# Mutating a minibinder against a Xanthomonas sacchari phosphopantetheine-binding protein

The target is a phosphopantetheine-binding protein from Xanthomonas sacchari, or possibly one domain of it.

Target sequence: PANAVEQALLEIWTALLKREDLAVSDNFFQKGGHSLLATRLASQIRRRFEVDFTLKSLFELPSIEEQACMIAITKEPGKQLATEQENTMEEFDV

Starting binder: MSKEEIEEILEESMELLREFIEEVEDELSERDLEEVEAAEDRAKRPSSAVRDADDGEVEELLEEVEEAFDAIIKILMEALKRR

Nothing here was measured in a lab: both the structures and the effects of the mutations are computed predictions.

## L16W/E19D

Both mutations fell in the binder's first helix, where L16 packed against target A42, S43 and R46, and E19 formed a salt bridge with target R46. The variant was predicted to lose a great deal of affinity, so the starting design remained the running best.

No reliable bound arrangement emerged. Tryptophan may have been too bulky for the site, and aspartate, which keeps the charge but is a carbon shorter, may have struggled to reach the arginine. Their effects could not be separated.

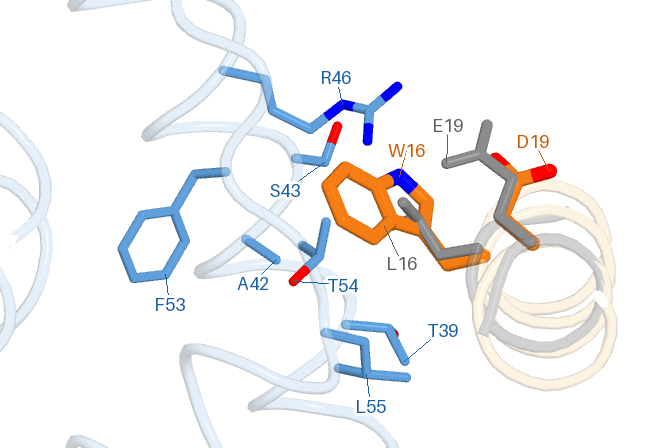
L16W/E19D laid onto the earlier design's pose near target T39, A42, S43, R46, F53, T54 and L55, with old side chains gray, new ones orange and target residues blue. Here and below, any dashes link polar atoms that lie close in one sampled model; the description keeps to bonds found in a majority of the models.

## I9Y/S13N

Earlier in the same helix, I9 rested on target R40, and S13 hydrogen-bonded to target T39. Edited this way, the binder was expected to bind far less strongly, and the pair was dropped.

Again the complex could not be modelled with confidence. Both replacements are larger, so crowding is plausible, though either alone might have been responsible.

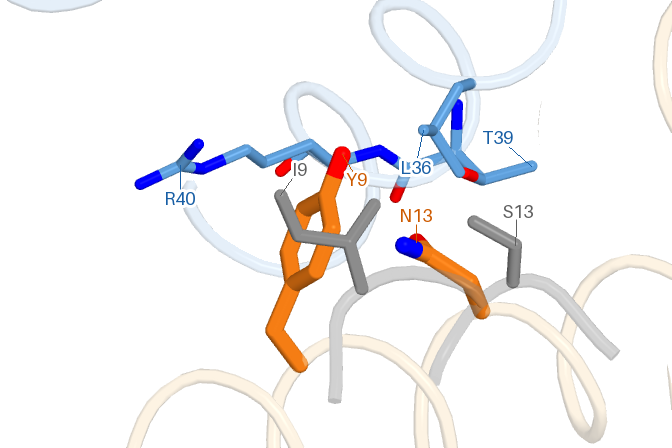
I9Y/S13N with target L36, T39 and R40.

## L16I

This mutation swapped the leucine lying against target A42, S43 and R46 for its isomer. L16I yielded a tighter predicted binder and became the running best.

Isoleucine kept those contacts and added target T39 and L55. It is just as large and hydrophobic as leucine but branches nearer the backbone, so the gain probably came from shape.

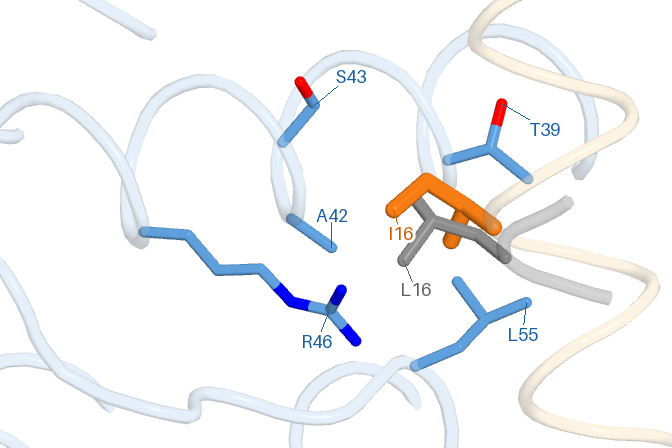
L16I among target T39, A42, S43, R46 and L55.

## E19S

Here the glutamate paired with target R46 was changed on its own. The binder bearing E19S underperformed the running best in the prediction, so E19 stayed.

Serine made no lasting contact with the target. Being short and uncharged, it could not replace the salt bridge, which likely explains the loss.

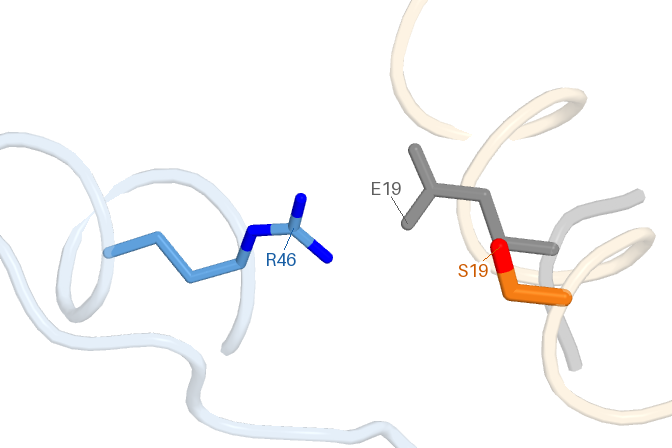
E19S beside target R46.

## E66S

In the binder's third helix, E66 lay against target H34 and L36. Between the running best and this variant, neither was clearly the better predicted binder, and the mutation was not kept.

Serine hydrogen-bonded to target H34 but no longer touched L36, while binder D70 gained a hydrogen bond to the backbone of target S35. The new bonds may simply have offset the lost packing.

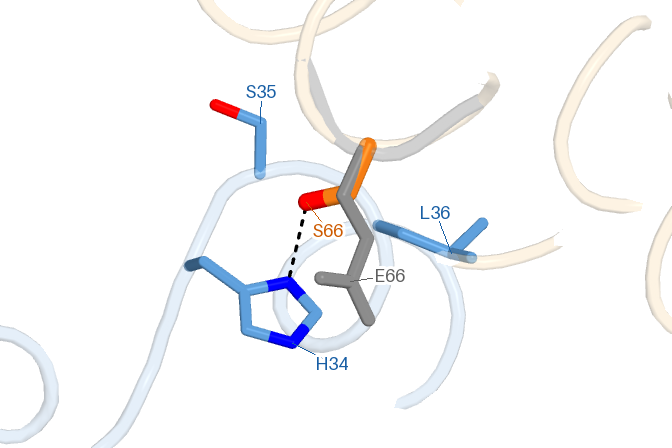
E66S with target H34, S35 and L36, the old binder laid onto the new pose.

## I6V

I6, in the first helix, had no persistent contact with the target. On this prediction, I6V would make binding essentially no different, and I6 was retained.

Valine did not engage the target either, so trimming a carbon here probably left the interface alone.

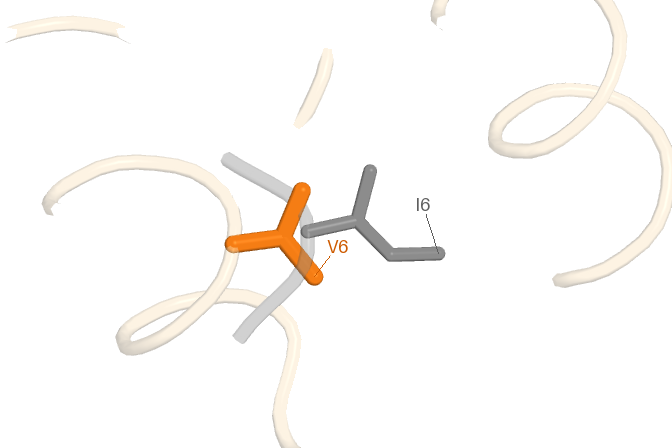
I6V, with no target residue close enough to draw.

## I9M/E66A

This pair replaced I9, which packed on target R40, and E66, which packed on target H34 and L36. The variant was predicted to gain affinity and became the running best, now carrying I9M/L16I/E66A.

Both new residues kept the same partners, and binder D70 again bonded to the backbone of target S35. Flexible methionine may fit better along the arginine, or alanine, which favors helices, may sit more comfortably than glutamate. Neither was tested alone, and the D70 bond had already appeared in E66S without a benefit.

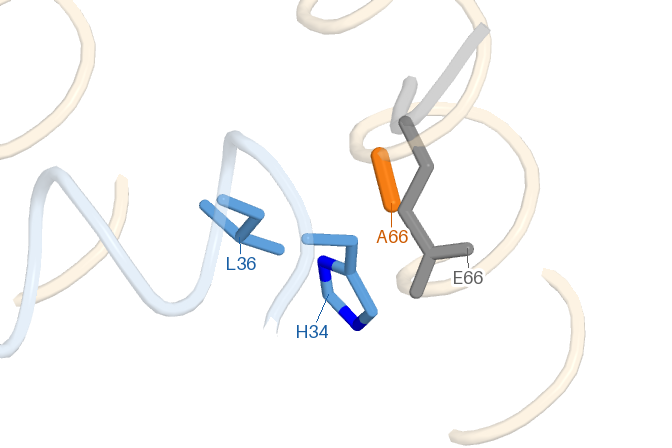
The E66A mutation of the pair, with target H34 and L36.

## F69R

F69, in the third helix, covered target S35, L36 and T39. With arginine there, the binder was expected to bind much less strongly, so F69 stayed.

Arginine only grazed target S35 and L36. Binder V65 lost its packing on target L36, E12 its packing on target S43, and S13 its hydrogen bond to target T39. Some packing appeared elsewhere, including binder F20 on target F59, without compensating. A charged, flexible chain was probably a poor substitute for a flat hydrophobic ring against the target's leucine.

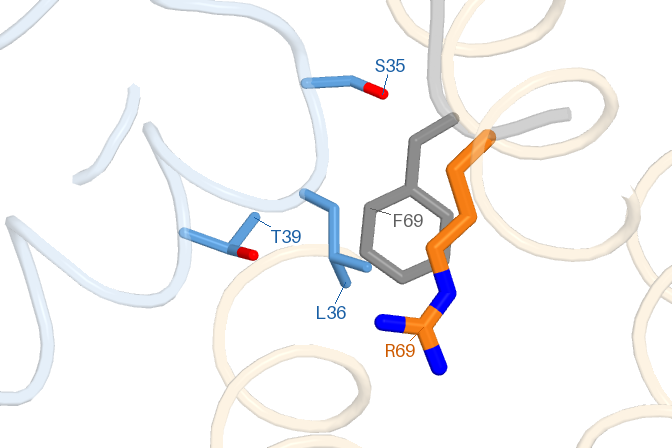
F69R with target S35, L36 and T39.

## M77L

Further along the third helix, M77 leaned on target F59. M77L yielded a binder predicted to be about equivalent to the running best and was not adopted.

Leucine held the same contact, and binder F20 also reached target F59. Either nonpolar side chain seemed adequate against that ring.

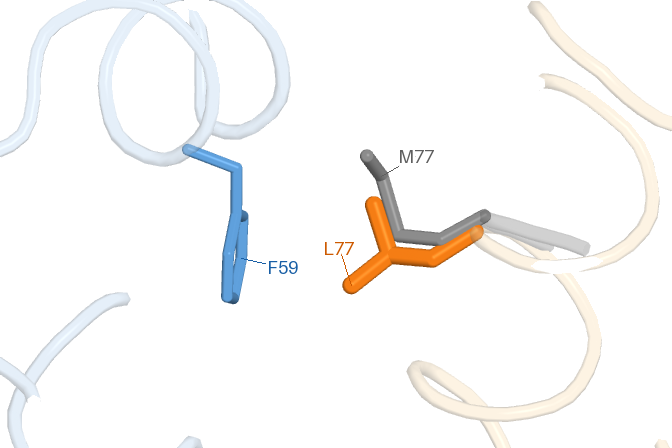
M77L against target F59.

## A66L

A66 touched target H34 and L36. The binder bearing the larger leucine was computed to perform much like the running best, so alanine stayed.

Leucine added contact with target S35, and binder S13 packed on target T39, but D70 lost its bond to the target S35 backbone. The site apparently had room for more bulk without rewarding it.

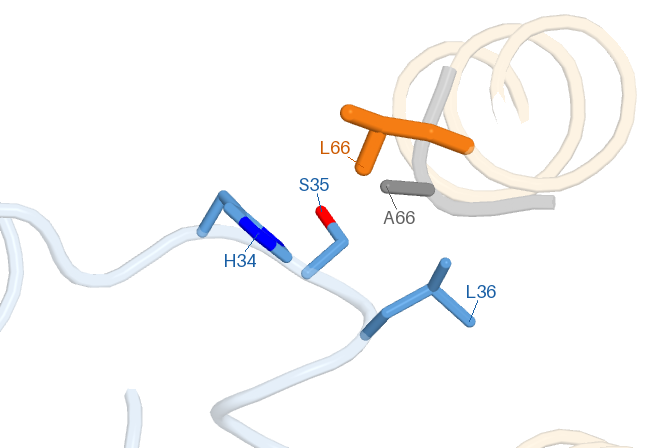
A66L with target H34, S35 and L36.

## F20P/A66V

F20, in the first helix, packed on target L55 and K56, while A66 met target H34 and L36. Of this variant and the running best, the better predicted binder by far was the running best, and both mutations were discarded.

The variant had no trustworthy docked structure. Proline is the likelier cause, since it removes the aromatic ring and lacks the backbone NH that a helix needs, and position 66 had tolerated several sizes. Still, valine was not tested separately.

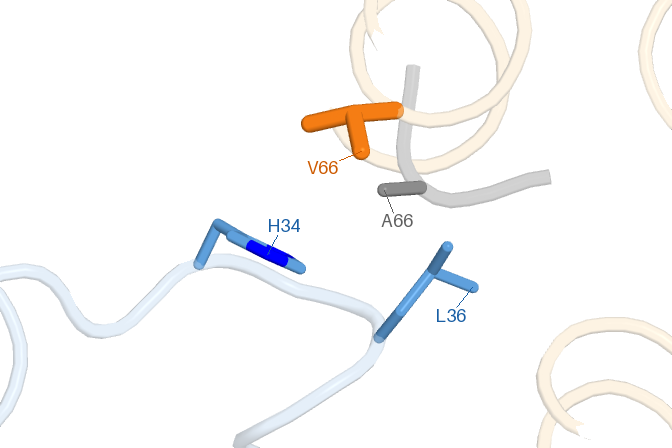
The A66V mutation of the pair, with target H34 and L36.

## I73A

I73, in the third helix, contacted target S35 and F59. On this prediction, I73A would make binding stronger, and it was added to the running best.

Alanine gave up target S35 but still touched F59, which binder F20 now packed on too. The smaller, helix-friendly residue may have let its neighbors settle around the target's ring. That is tentative, because the same F20 contact had appeared in M77L with no gain.

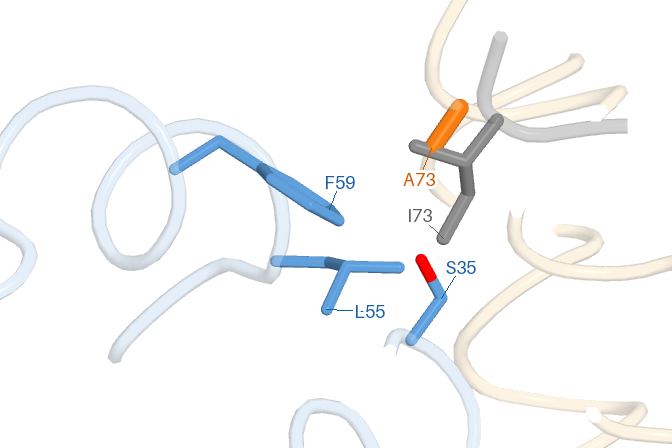
I73A with target S35, L55 and F59.

## M9Q

M9 lay along target R40. The M9Q variant was predicted to keep roughly the affinity of the running best, and methionine was left in place.

Glutamine packed on the same arginine. It is polar but similar in length and flexibility, suggesting that this position did not need a strictly hydrophobic residue.

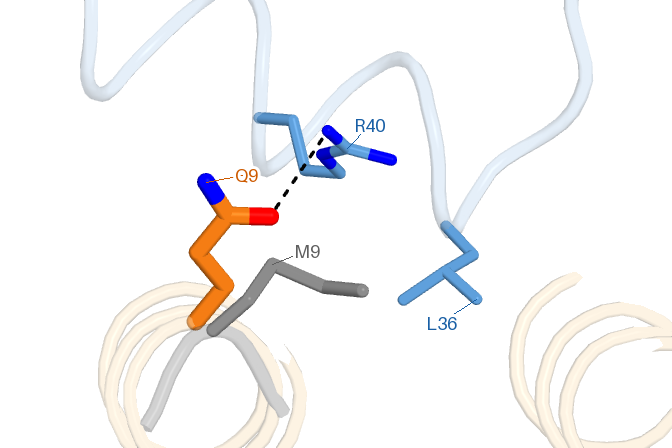
M9Q with target L36 and R40.

## M77L on the I73A background

M77 still rested on target F59, now with alanine one turn away at binder position 73. With leucine at 77, the binder was expected to bind about as strongly, so M77 remained.

Leucine again packed on target F59. Shrinking the neighbor had apparently created no preference between the two side chains.

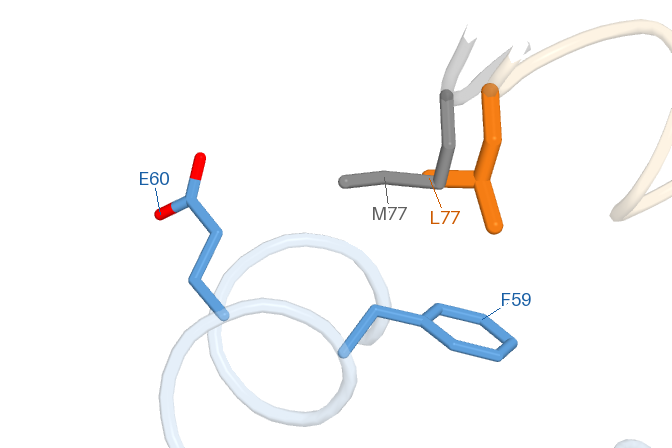
M77L with target F59 and E60.

## M1Y

M1, at the binder's nonhelical N-terminus, only brushed target R40. M1Y yielded a looser predicted binder and was set aside.

Tyrosine found no stable partner on the target, while binder E12 gained a salt bridge with target R40. These contacts do not readily explain the decline.

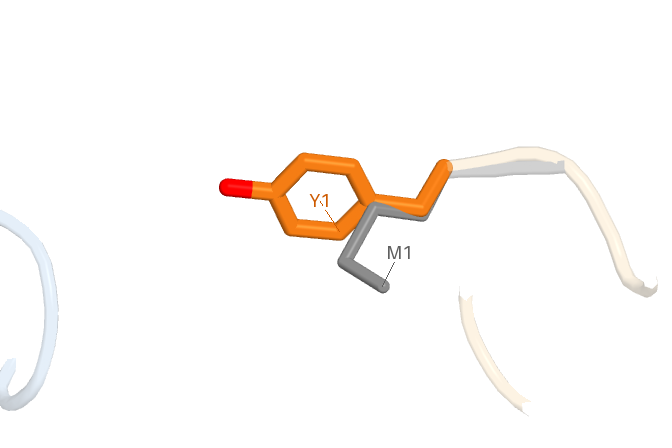
M1Y with the old binder laid onto the new pose and no target residue close enough to draw.

## E34R/K74A

Neither binder E34, in the second helix, nor K74, in the third, was in regular contact with the target. The binder bearing E34R/K74A performed about like the running best in the prediction, and the pair was not carried forward.

The replacements also stayed clear of the target, which probably explains why these charge changes mattered so little.

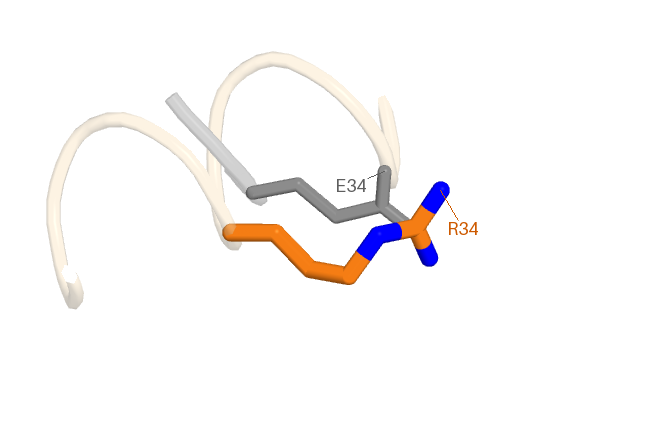
The E34R mutation of the pair, with no target residue close enough to draw.

## The resulting design

The best design overall carried I9M/L16I/E66A/I73A. It was predicted to bind far better than the starting design, with a confidently modelled interface.

Final binder: MSKEEIEEMLEESMEILREFIEEVEDELSERDLEEVEAAEDRAKRPSSAVRDADDGEVEELLEEVAEAFDAIAKILMEALKRR

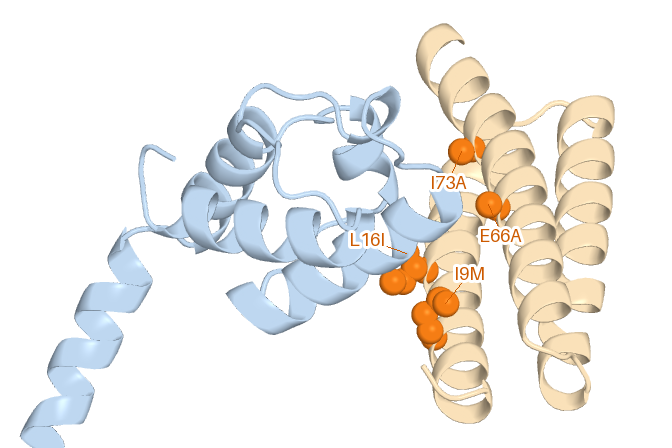
The whole final complex, with the target pale blue, the binder pale orange and side chains that differ from the start as orange spheres.

## What this target wants from a binder

The predictions favored two binder helices presenting well-fitted nonpolar side chains to a largely helical target surface. F69 covered target S35, L36 and T39, with binder L10 and V65 also packing on L36. Isoleucine was preferred to leucine at binder position 16, where it finally sat against target T39 and S43. Binder F20 lay across target L55, K56 and F59, and L80 also met K56.

Small residues suited two places in the third helix. Alanine was favored over isoleucine at 73, facing target F59. Alanine also served at 66, beside target H34 and L36, although leucine did about as well. Methionine or leucine fitted at 77, and methionine or glutamine at 9.

Among polar contacts, the predictions supported keeping a glutamate at binder position 19 to pair with target R46. The final model also had binder E12 paired with target R47 and hydrogen-bonded to S43, binder S13 bonded to target T39, and binder D70 bonded to target S35, though none of these was mutated alone.

The predictions argued against arginine at 69, serine at 19 and, for unclear reasons, tyrosine at 1. Extra bulk at 9, 13 and 16, aspartate at 19 and proline at 20 all looked risky, but that evidence came only from double mutations.